Designing a minibinder for a YqgE/AlgH family protein

A lone arginine stands among the leucines, phenylalanines and acidic residues that make up much of this binding site. The target is a YqgE/AlgH family protein from Chitinophagaceae, possibly just one domain of it, and the binder is a 93-residue miniprotein.

Target sequence: MHLQGVFLQSTSAASEDPVFGGARVFIHQHDAGGAAGHIVNQPLGRTLNELAEFADAPALPLYHGGPVDGEHLFFLHRRPDLIGGGTDVGAGVFWGGDFAAAVAALRAGTLPVTDIRVFVGYCGWDAGELEAEIEDGGWEVLDPSPALPTWGG

Starting binder sequence: SSGRLPGETEEEFERRVKRLRKKRKRLRKLKERVRKEYERLMRNKGLSKEQKKEIREIYIEIMIDIVMQIISVSLALPLPPGRPRGEDGSITN

Structure prediction before any mutation:
């Protein structure tokens, strides 16, 4: 089972969990050592330009990406023509890369806000842990064949 | 040199970095104190479901504010030696 580039949807059994109830997670890494992903559908209620370093950027919503490294920003995008250096995680989606280029493209209006999402923190699983949670019915593996990736929308 | 402001002396830069690191350390301590106080409050058997919900909502908002300040400080700090920005997918130091 290899889940890189796949969305997971938390099931109704987890509805009382304050972090994962209703969560849709994009998995950007899955190997023998474990998995990592970002919750894609939980807005933080804050925007990128609230940070002084990005004050001249558009008001791009920040998202709660997960409980690990909750003082760090991460991003997903689908514009490798504008933003170099990221990891190709499938379906035209890239994890990380040249964020300075991303911000420059946002300022210039050449990067649509629908092509990038910025997260605070991430979700992590130890080896075998995500597979067990799926077997236990905690997550639904979403169809890997959407025509274009969506950020949960 | 990276992160040094135009016209800033080396001594002024070092002082500014030291202030930022102290601020981040205080914010991290505050974050931990707020988390521990929240956990203590939520163990109180005298709280109603309504009171617990209200406390949780306040806690989340306080924690987001603290985290935004920590992120802002981290963006203003120079990268640690041997850790290039973005190597682990992170934007921040």

Nothing here is measured: the structures are computed, and each change in binding reflects how a structure prediction rates that variant's interface.

At the outset, the binder's first helix offers R28 and K31 to the target's E71. Its second helix lays I64, M68, I71 and L75 across a mostly hydrophobic surface, with D65 pairing with the target's arginine, R46. A loop near the binder's end runs along the target strand that carries L73, F74 and F75. Each design is made from the current lead and compared with it, beginning with the starting sequence.

What happens with I91->W, in the binder's loop? Predicted affinity is essentially unchanged, so the starting design remains the lead. I91 forms a backbone hydrogen bond with the target's L73 and nestles among target residues L73, F74, F75 and F99. Tryptophan keeps the backbone bond and most of these neighbors, trading F74 for F54. This hydrophobic patch seems to have room for a large ring without rewarding it.

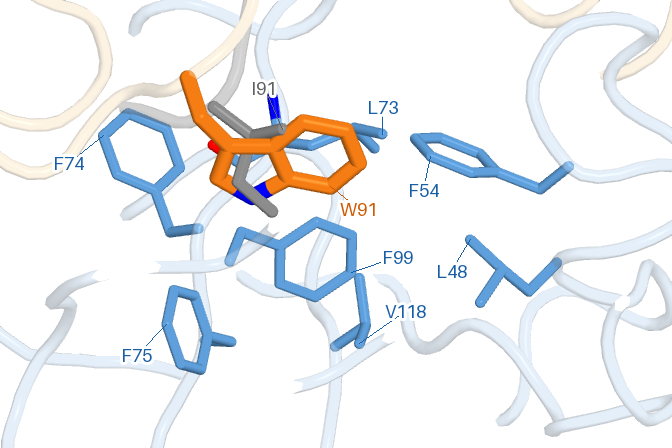
I91->W near target residues F54, L73, F75 and F99, with the old side chain gray, the new one orange and the target's residues blue. The close-ups each come from a single predicted structure, whose polar contacts are dashed; some don't hold up in repeat predictions, and the text doesn't count them.

How does M68->I, in the second helix, fare? It is predicted to bind about as tightly, and is not kept. The long, flexible methionine reaches the target's R46, L51 and L62, whereas the shorter, branched isoleucine reaches only R46. Its contacts with the leucines appear dispensable.

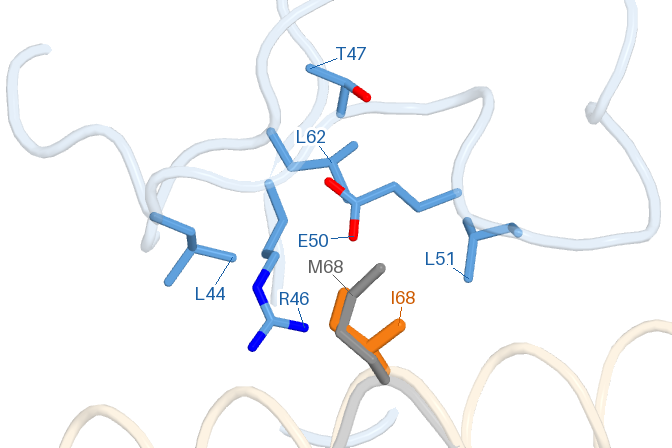
M68->I with target residues R46, L51 and L62.

What about E61->D together with I64->A, on the same helix? The pair is expected neither to help nor to hurt, and the lead stands. The binder's E61 only grazes the target's R46, while D61 forms a salt bridge and a hydrogen bond with it. A64, though much smaller than isoleucine, still touches the target's L44 and R46. Both replacements may be neutral, or a gain may offset a loss.

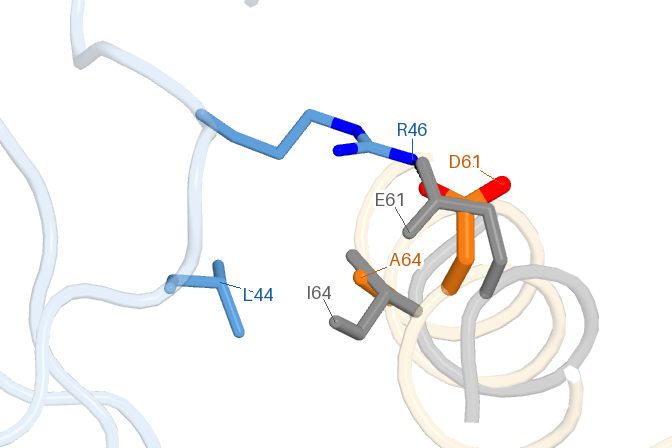
E61->D and I64->A beside target residues L44 and R46.

What comes of combining R28->N in the first helix with T92->R in the loop? Predicted affinity holds steady, and neither is adopted. N28 has a hydrogen bond to the target's E71 where arginine had a salt bridge. The binder's K31 also loses its bridge to E71, but its R24 forms one, which may compensate. R92 keeps threonine's hydrogen bond to the target's H72 while giving up the contacts with target L73.

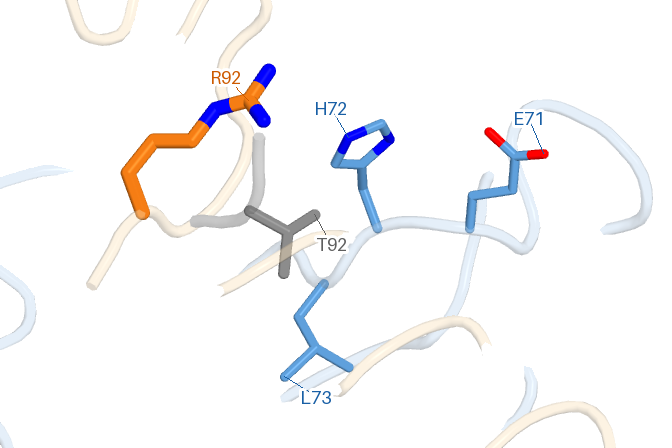
T92->R alongside target residues E71, H72 and L73.

Does L75->F, in the second helix, make a difference? Little or none is predicted, so leucine stays. It lies against the target's L51, E53 and F54, and phenylalanine exchanges L51 for L73. In the binder's loop, T92 loses its hydrogen bond to the backbone of target L73. The ring apparently fits, with no net benefit.

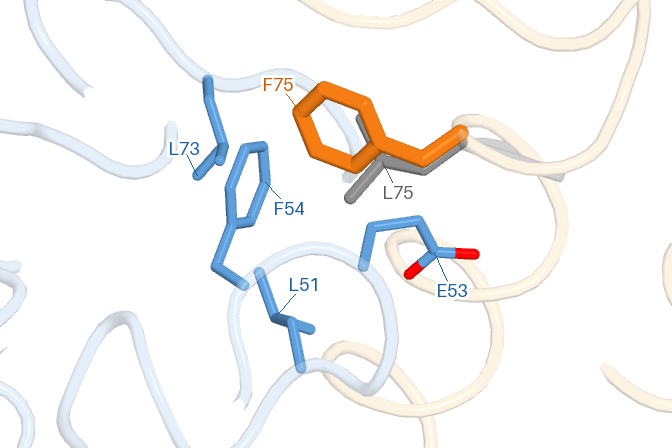
L75->F among target residues L51, E53, F54 and L73.

And E61->D on its own? Predicted binding stays level, as does the choice of lead. Glutamate only brushes the target's R46, and the shorter aspartate makes no lasting contact with the target. The salt bridge seen when I64->A accompanied it is therefore not a dependable feature of aspartate here.

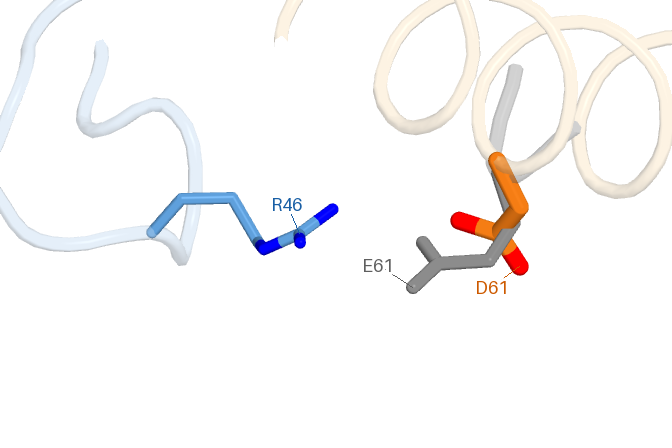
E61->D near the target's R46.

Where does L75->W leave the binder? It is predicted to bind more weakly and is set aside. Tryptophan keeps the target's E53 and F54 but loses L51, and the binder's T92 loses its hydrogen bonds to target H72 and L73. Phenylalanine also lost L51 without penalty, so the likelier cause is that the bulkier ring disturbs the neighboring loop.

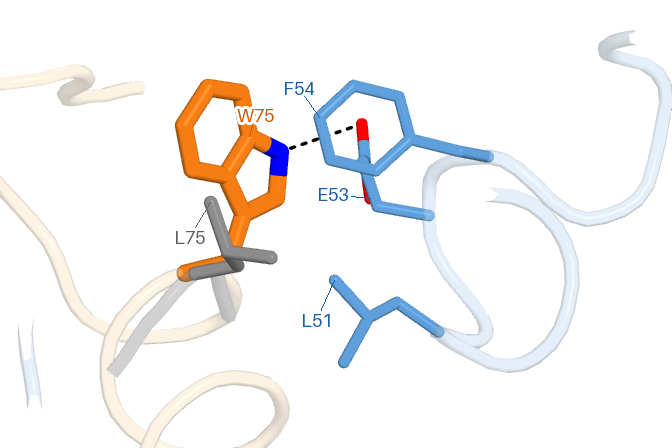
L75->W with target residues L51, E53 and F54.

How do I64->F and L75->M work together in the second helix? Predicted affinity decreases, and both are dropped. F64 still meets the target's L44 but no longer R46, while M75 keeps the target's E53 and F54 but not L51. Thinner packing at both positions could account for the decline, though neither replacement can be singled out.

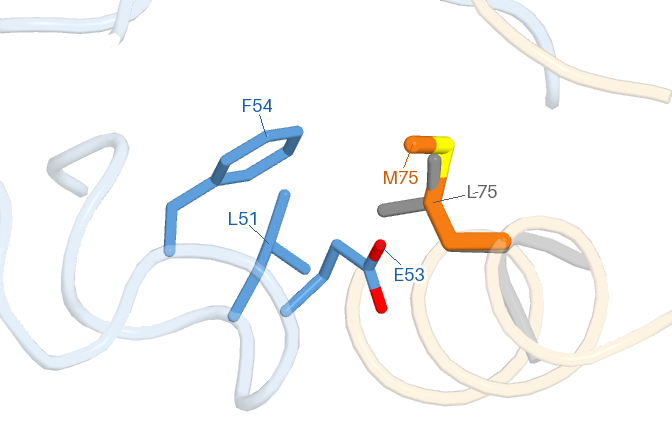
L75->M beside target residues L51, E53 and F54.

What if R28->N is paired with D65->E in the second helix? The design is predicted to bind much as the lead does, and does not displace it. E65 preserves aspartate's salt bridge to the target's R46. N28 again hydrogen-bonds to the target's E71, and the binder's R24 again supplies a salt bridge as K31 loses its own. The first helix seems to have interchangeable ways of meeting that glutamate.

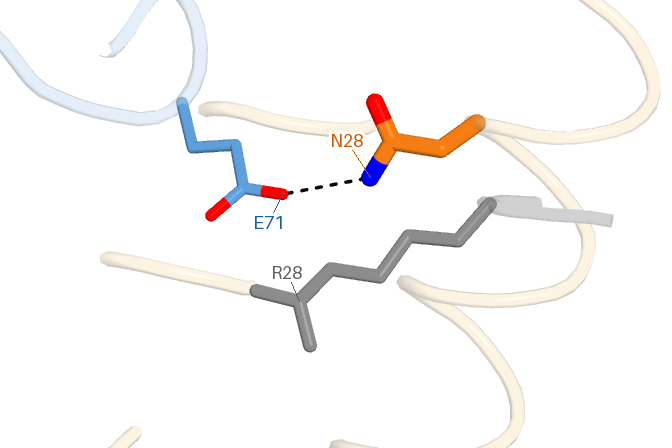
R28->N next to the target's E71.

What does I71->Y do in the second helix? Predicted affinity decreases sharply, and the lead is unchanged. The binder's isoleucine fits among the target's L51, E71, L73 and V120. With tyrosine, the prediction cannot place the binder reliably, so there are no new contacts to read. A large ring with a polar tip probably overfills this mostly hydrophobic pocket.

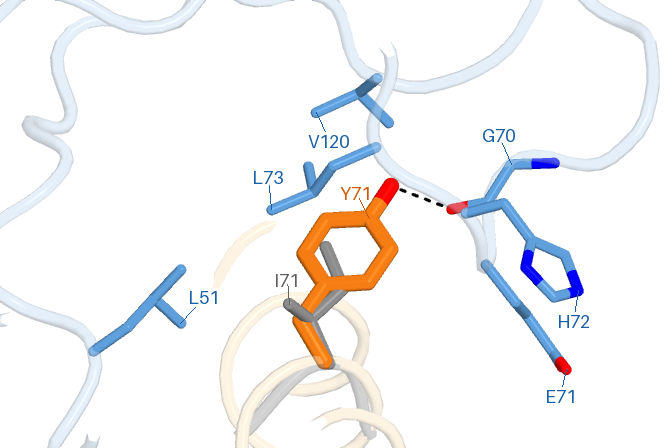
I71->Y with target residues L51, E71, L73 and V120.

What is the effect of K31->Y in the first helix along with I71->N in the second? They are expected to hurt badly and are discarded. No trustworthy binding arrangement emerges. Tyrosine cannot make lysine's salt bridge to the target's E71, and asparagine would put a polar amide against target L51, L73 and V120. The latter looks the more costly, since earlier designs lost the K31 bridge without harm, but the replacements are not separated here.

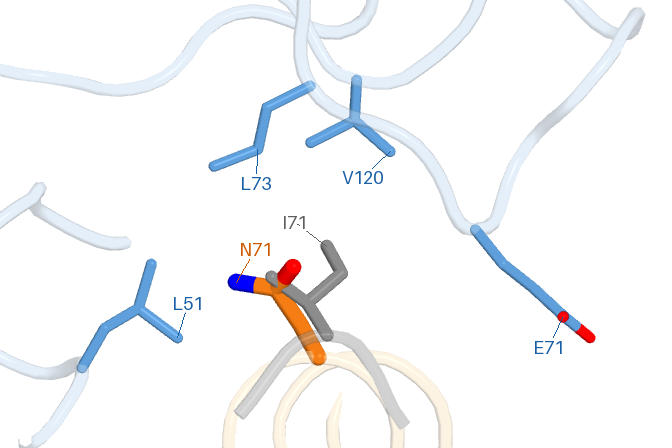
I71->N, laid onto the earlier design's pose, with target residues L51, E71, L73 and V120.

How does the binder respond to P84->K, in its loop? Predicted affinity increases, and this design becomes the current lead. Proline has no persistent target contact, whereas lysine forms a salt bridge with the target's D98. The following residues also engage through backbone hydrogen bonds: binder R85 with target F99, and binder G86 and E87 with target G97. Removing proline's rigid ring may let the loop settle against the target, so the benefit need not come from charge alone.

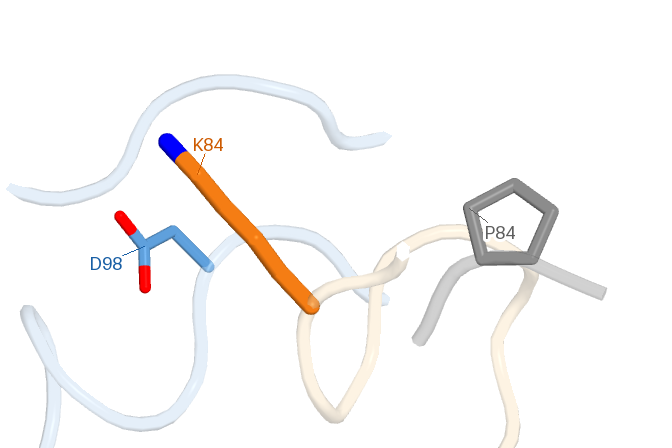
P84->K and the target's D98, with the old binder laid onto the new pose.

Does I91->L alter this lead? Predicted affinity barely moves, and isoleucine is retained. Leucine keeps the backbone hydrogen bond to the target's L73 and the packing with target L73, F75 and F99, losing F74. As with tryptophan, the patch seems to care more about hydrophobic character than exact shape.

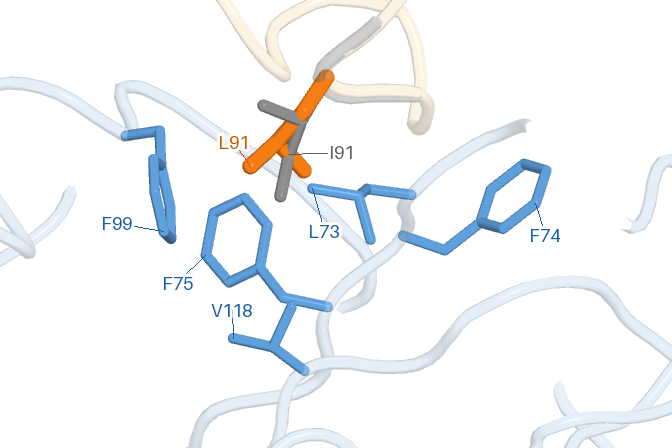
I91->L among target residues L73, F74, F75 and F99.

What about its neighbor in the loop, with S90->D? The design is predicted to bind more tightly and takes over as the current lead, carrying K84 with it. Serine rests against the target's F74. Aspartate keeps that contact and also reaches the target's H72, touching it and forming a hydrogen bond. A carboxylate is a good partner for histidine and plausibly steadies the loop beside the strand.

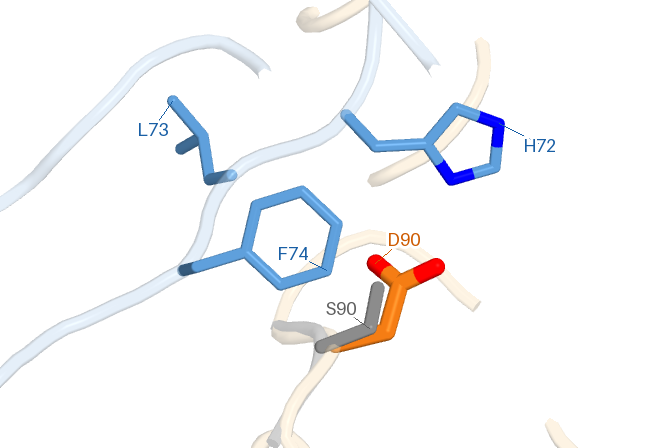
S90->D beside target residues H72, L73 and F74.

What follows from G89->I, one step back along the loop? It is expected to hurt, so glycine stays. G89 lies lightly against the target's L73, F74, F75, W95 and G96, while isoleucine only skims F74 and W95. A new salt bridge from binder E61 to target R46 does not make up the difference. The loop may need glycine's small size or backbone freedom to pass close to the target.

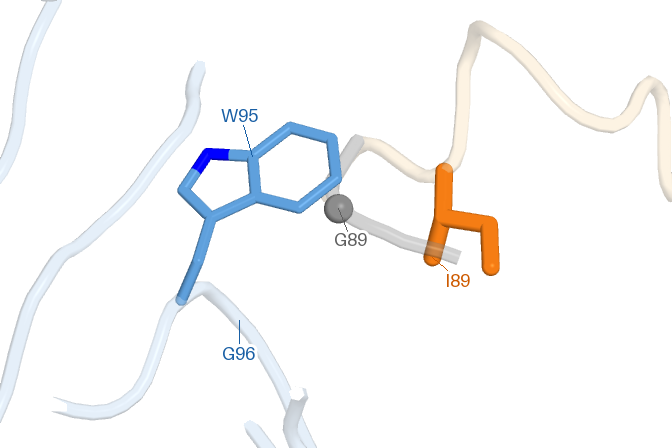
G89->I near target residues W95 and G96.

How does K31->Y fare when joined by S72->D in the second helix? Predicted affinity increases, and both enter the current lead. The binder's S72 hardly reaches the target's L51 and E53, but D72 sits against L51 and hydrogen-bonds to the backbone of target A52. Y31 gives up the salt bridge to the target's E71 and finds no stable partner. Elsewhere, binder E61 pairs with target R46, and binder K84 parts from target D98. The contacts point toward D72 as the source of the gain, although it is never tried alone. That tyrosine is tolerated here also suggests I71->N caused the earlier collapse.

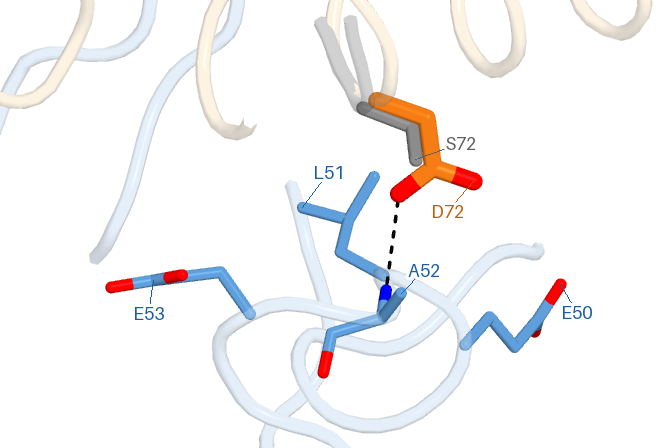
S72->D with target residues L51, A52 and E53.

What happens when I70->N in the second helix accompanies G89->L in the loop? The binder is predicted to bind far more weakly, and neither is kept. N70 touches the target's E71, as isoleucine did. L89 leans on the target's W95 in place of glycine's broad, light contact, and the backbone hydrogen bonds from binder R85 to target F99 and binder E87 to target G97 disappear. A side chain at 89 may pry the loop away, though N70 could share the blame.

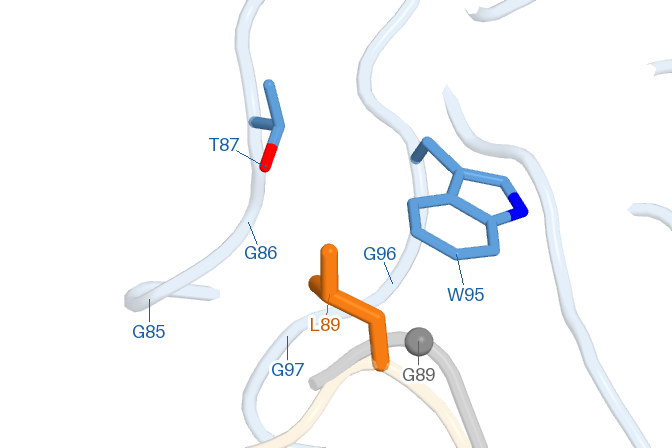
G89->L near target residues W95, G96 and G97.

And what of I71->R, in the second helix? Predicted affinity decreases steeply, leaving the lead in place. The binder again has no reliable modelled position. Although the target's acidic E71 is close by, arginine would have to fit a long, charged side chain where isoleucine meets target L51, L73 and V120. Burying that charge probably costs more than any pairing could repay.

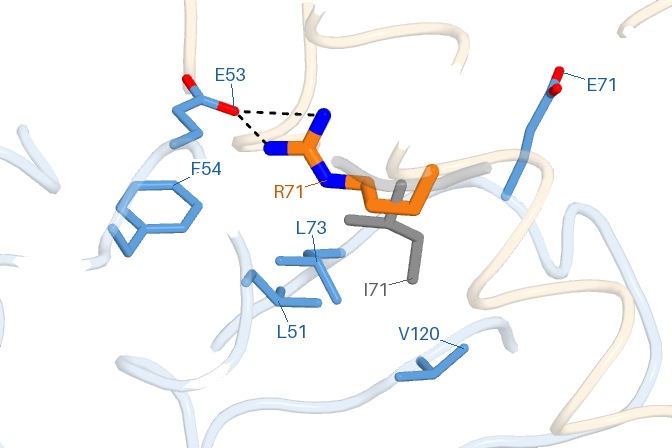
I71->R with target residues L51, E71, L73 and V120.

The best design overall carries K31->Y, S72->D, P84->K and S90->D. It is predicted to bind far more tightly than the starting design, and its interface is modelled with confidence.

Final binder sequence: SSGRLPGETEEEFERRVKRLRKKRKRLRKLYERVRKEYERLMRNKGLSKEQKKEIREIYIEIMIDIVMQIIDVSLALPLPPGRKRGEDGDITN

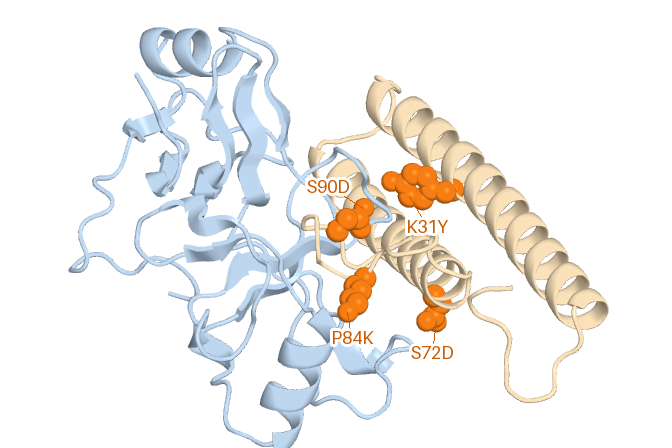
The whole final complex, with the target pale blue, the binder pale orange and the side chains that differ from the start as orange spheres.

What, then, does this target want from a binder? The predictions favor a compact hydrophobic anchor, isoleucine at binder position 71, against the target's L51, L73 and V120. Every design with an aromatic, polar or charged residue there fares much worse. The surrounding hydrophobic positions are more forgiving: methionine or isoleucine at 68, leucine or phenylalanine at 75, and isoleucine, leucine or tryptophan at 91. Tryptophan at 75 is best avoided, as is phenylalanine at 64 combined with methionine at 75.

The predictions also favor a loop that lies close enough to form backbone hydrogen bonds with the target's L73, G97 and F99. That means lysine over proline at binder position 84, and glycine over a bulky side chain at 89. The salt bridge from K84 is absent in the final design while the backbone bonds persist, which suggests that the loop's shape matters more than that charge pair.

Around this core, the predictions favor aspartate at binder position 90 for the target's H72 and, less certainly, at 72 for the backbone of target A52. An acidic binder residue near the target's R46 and a basic one near its E71 suit the site, but which residue supplies each charge appears to matter little.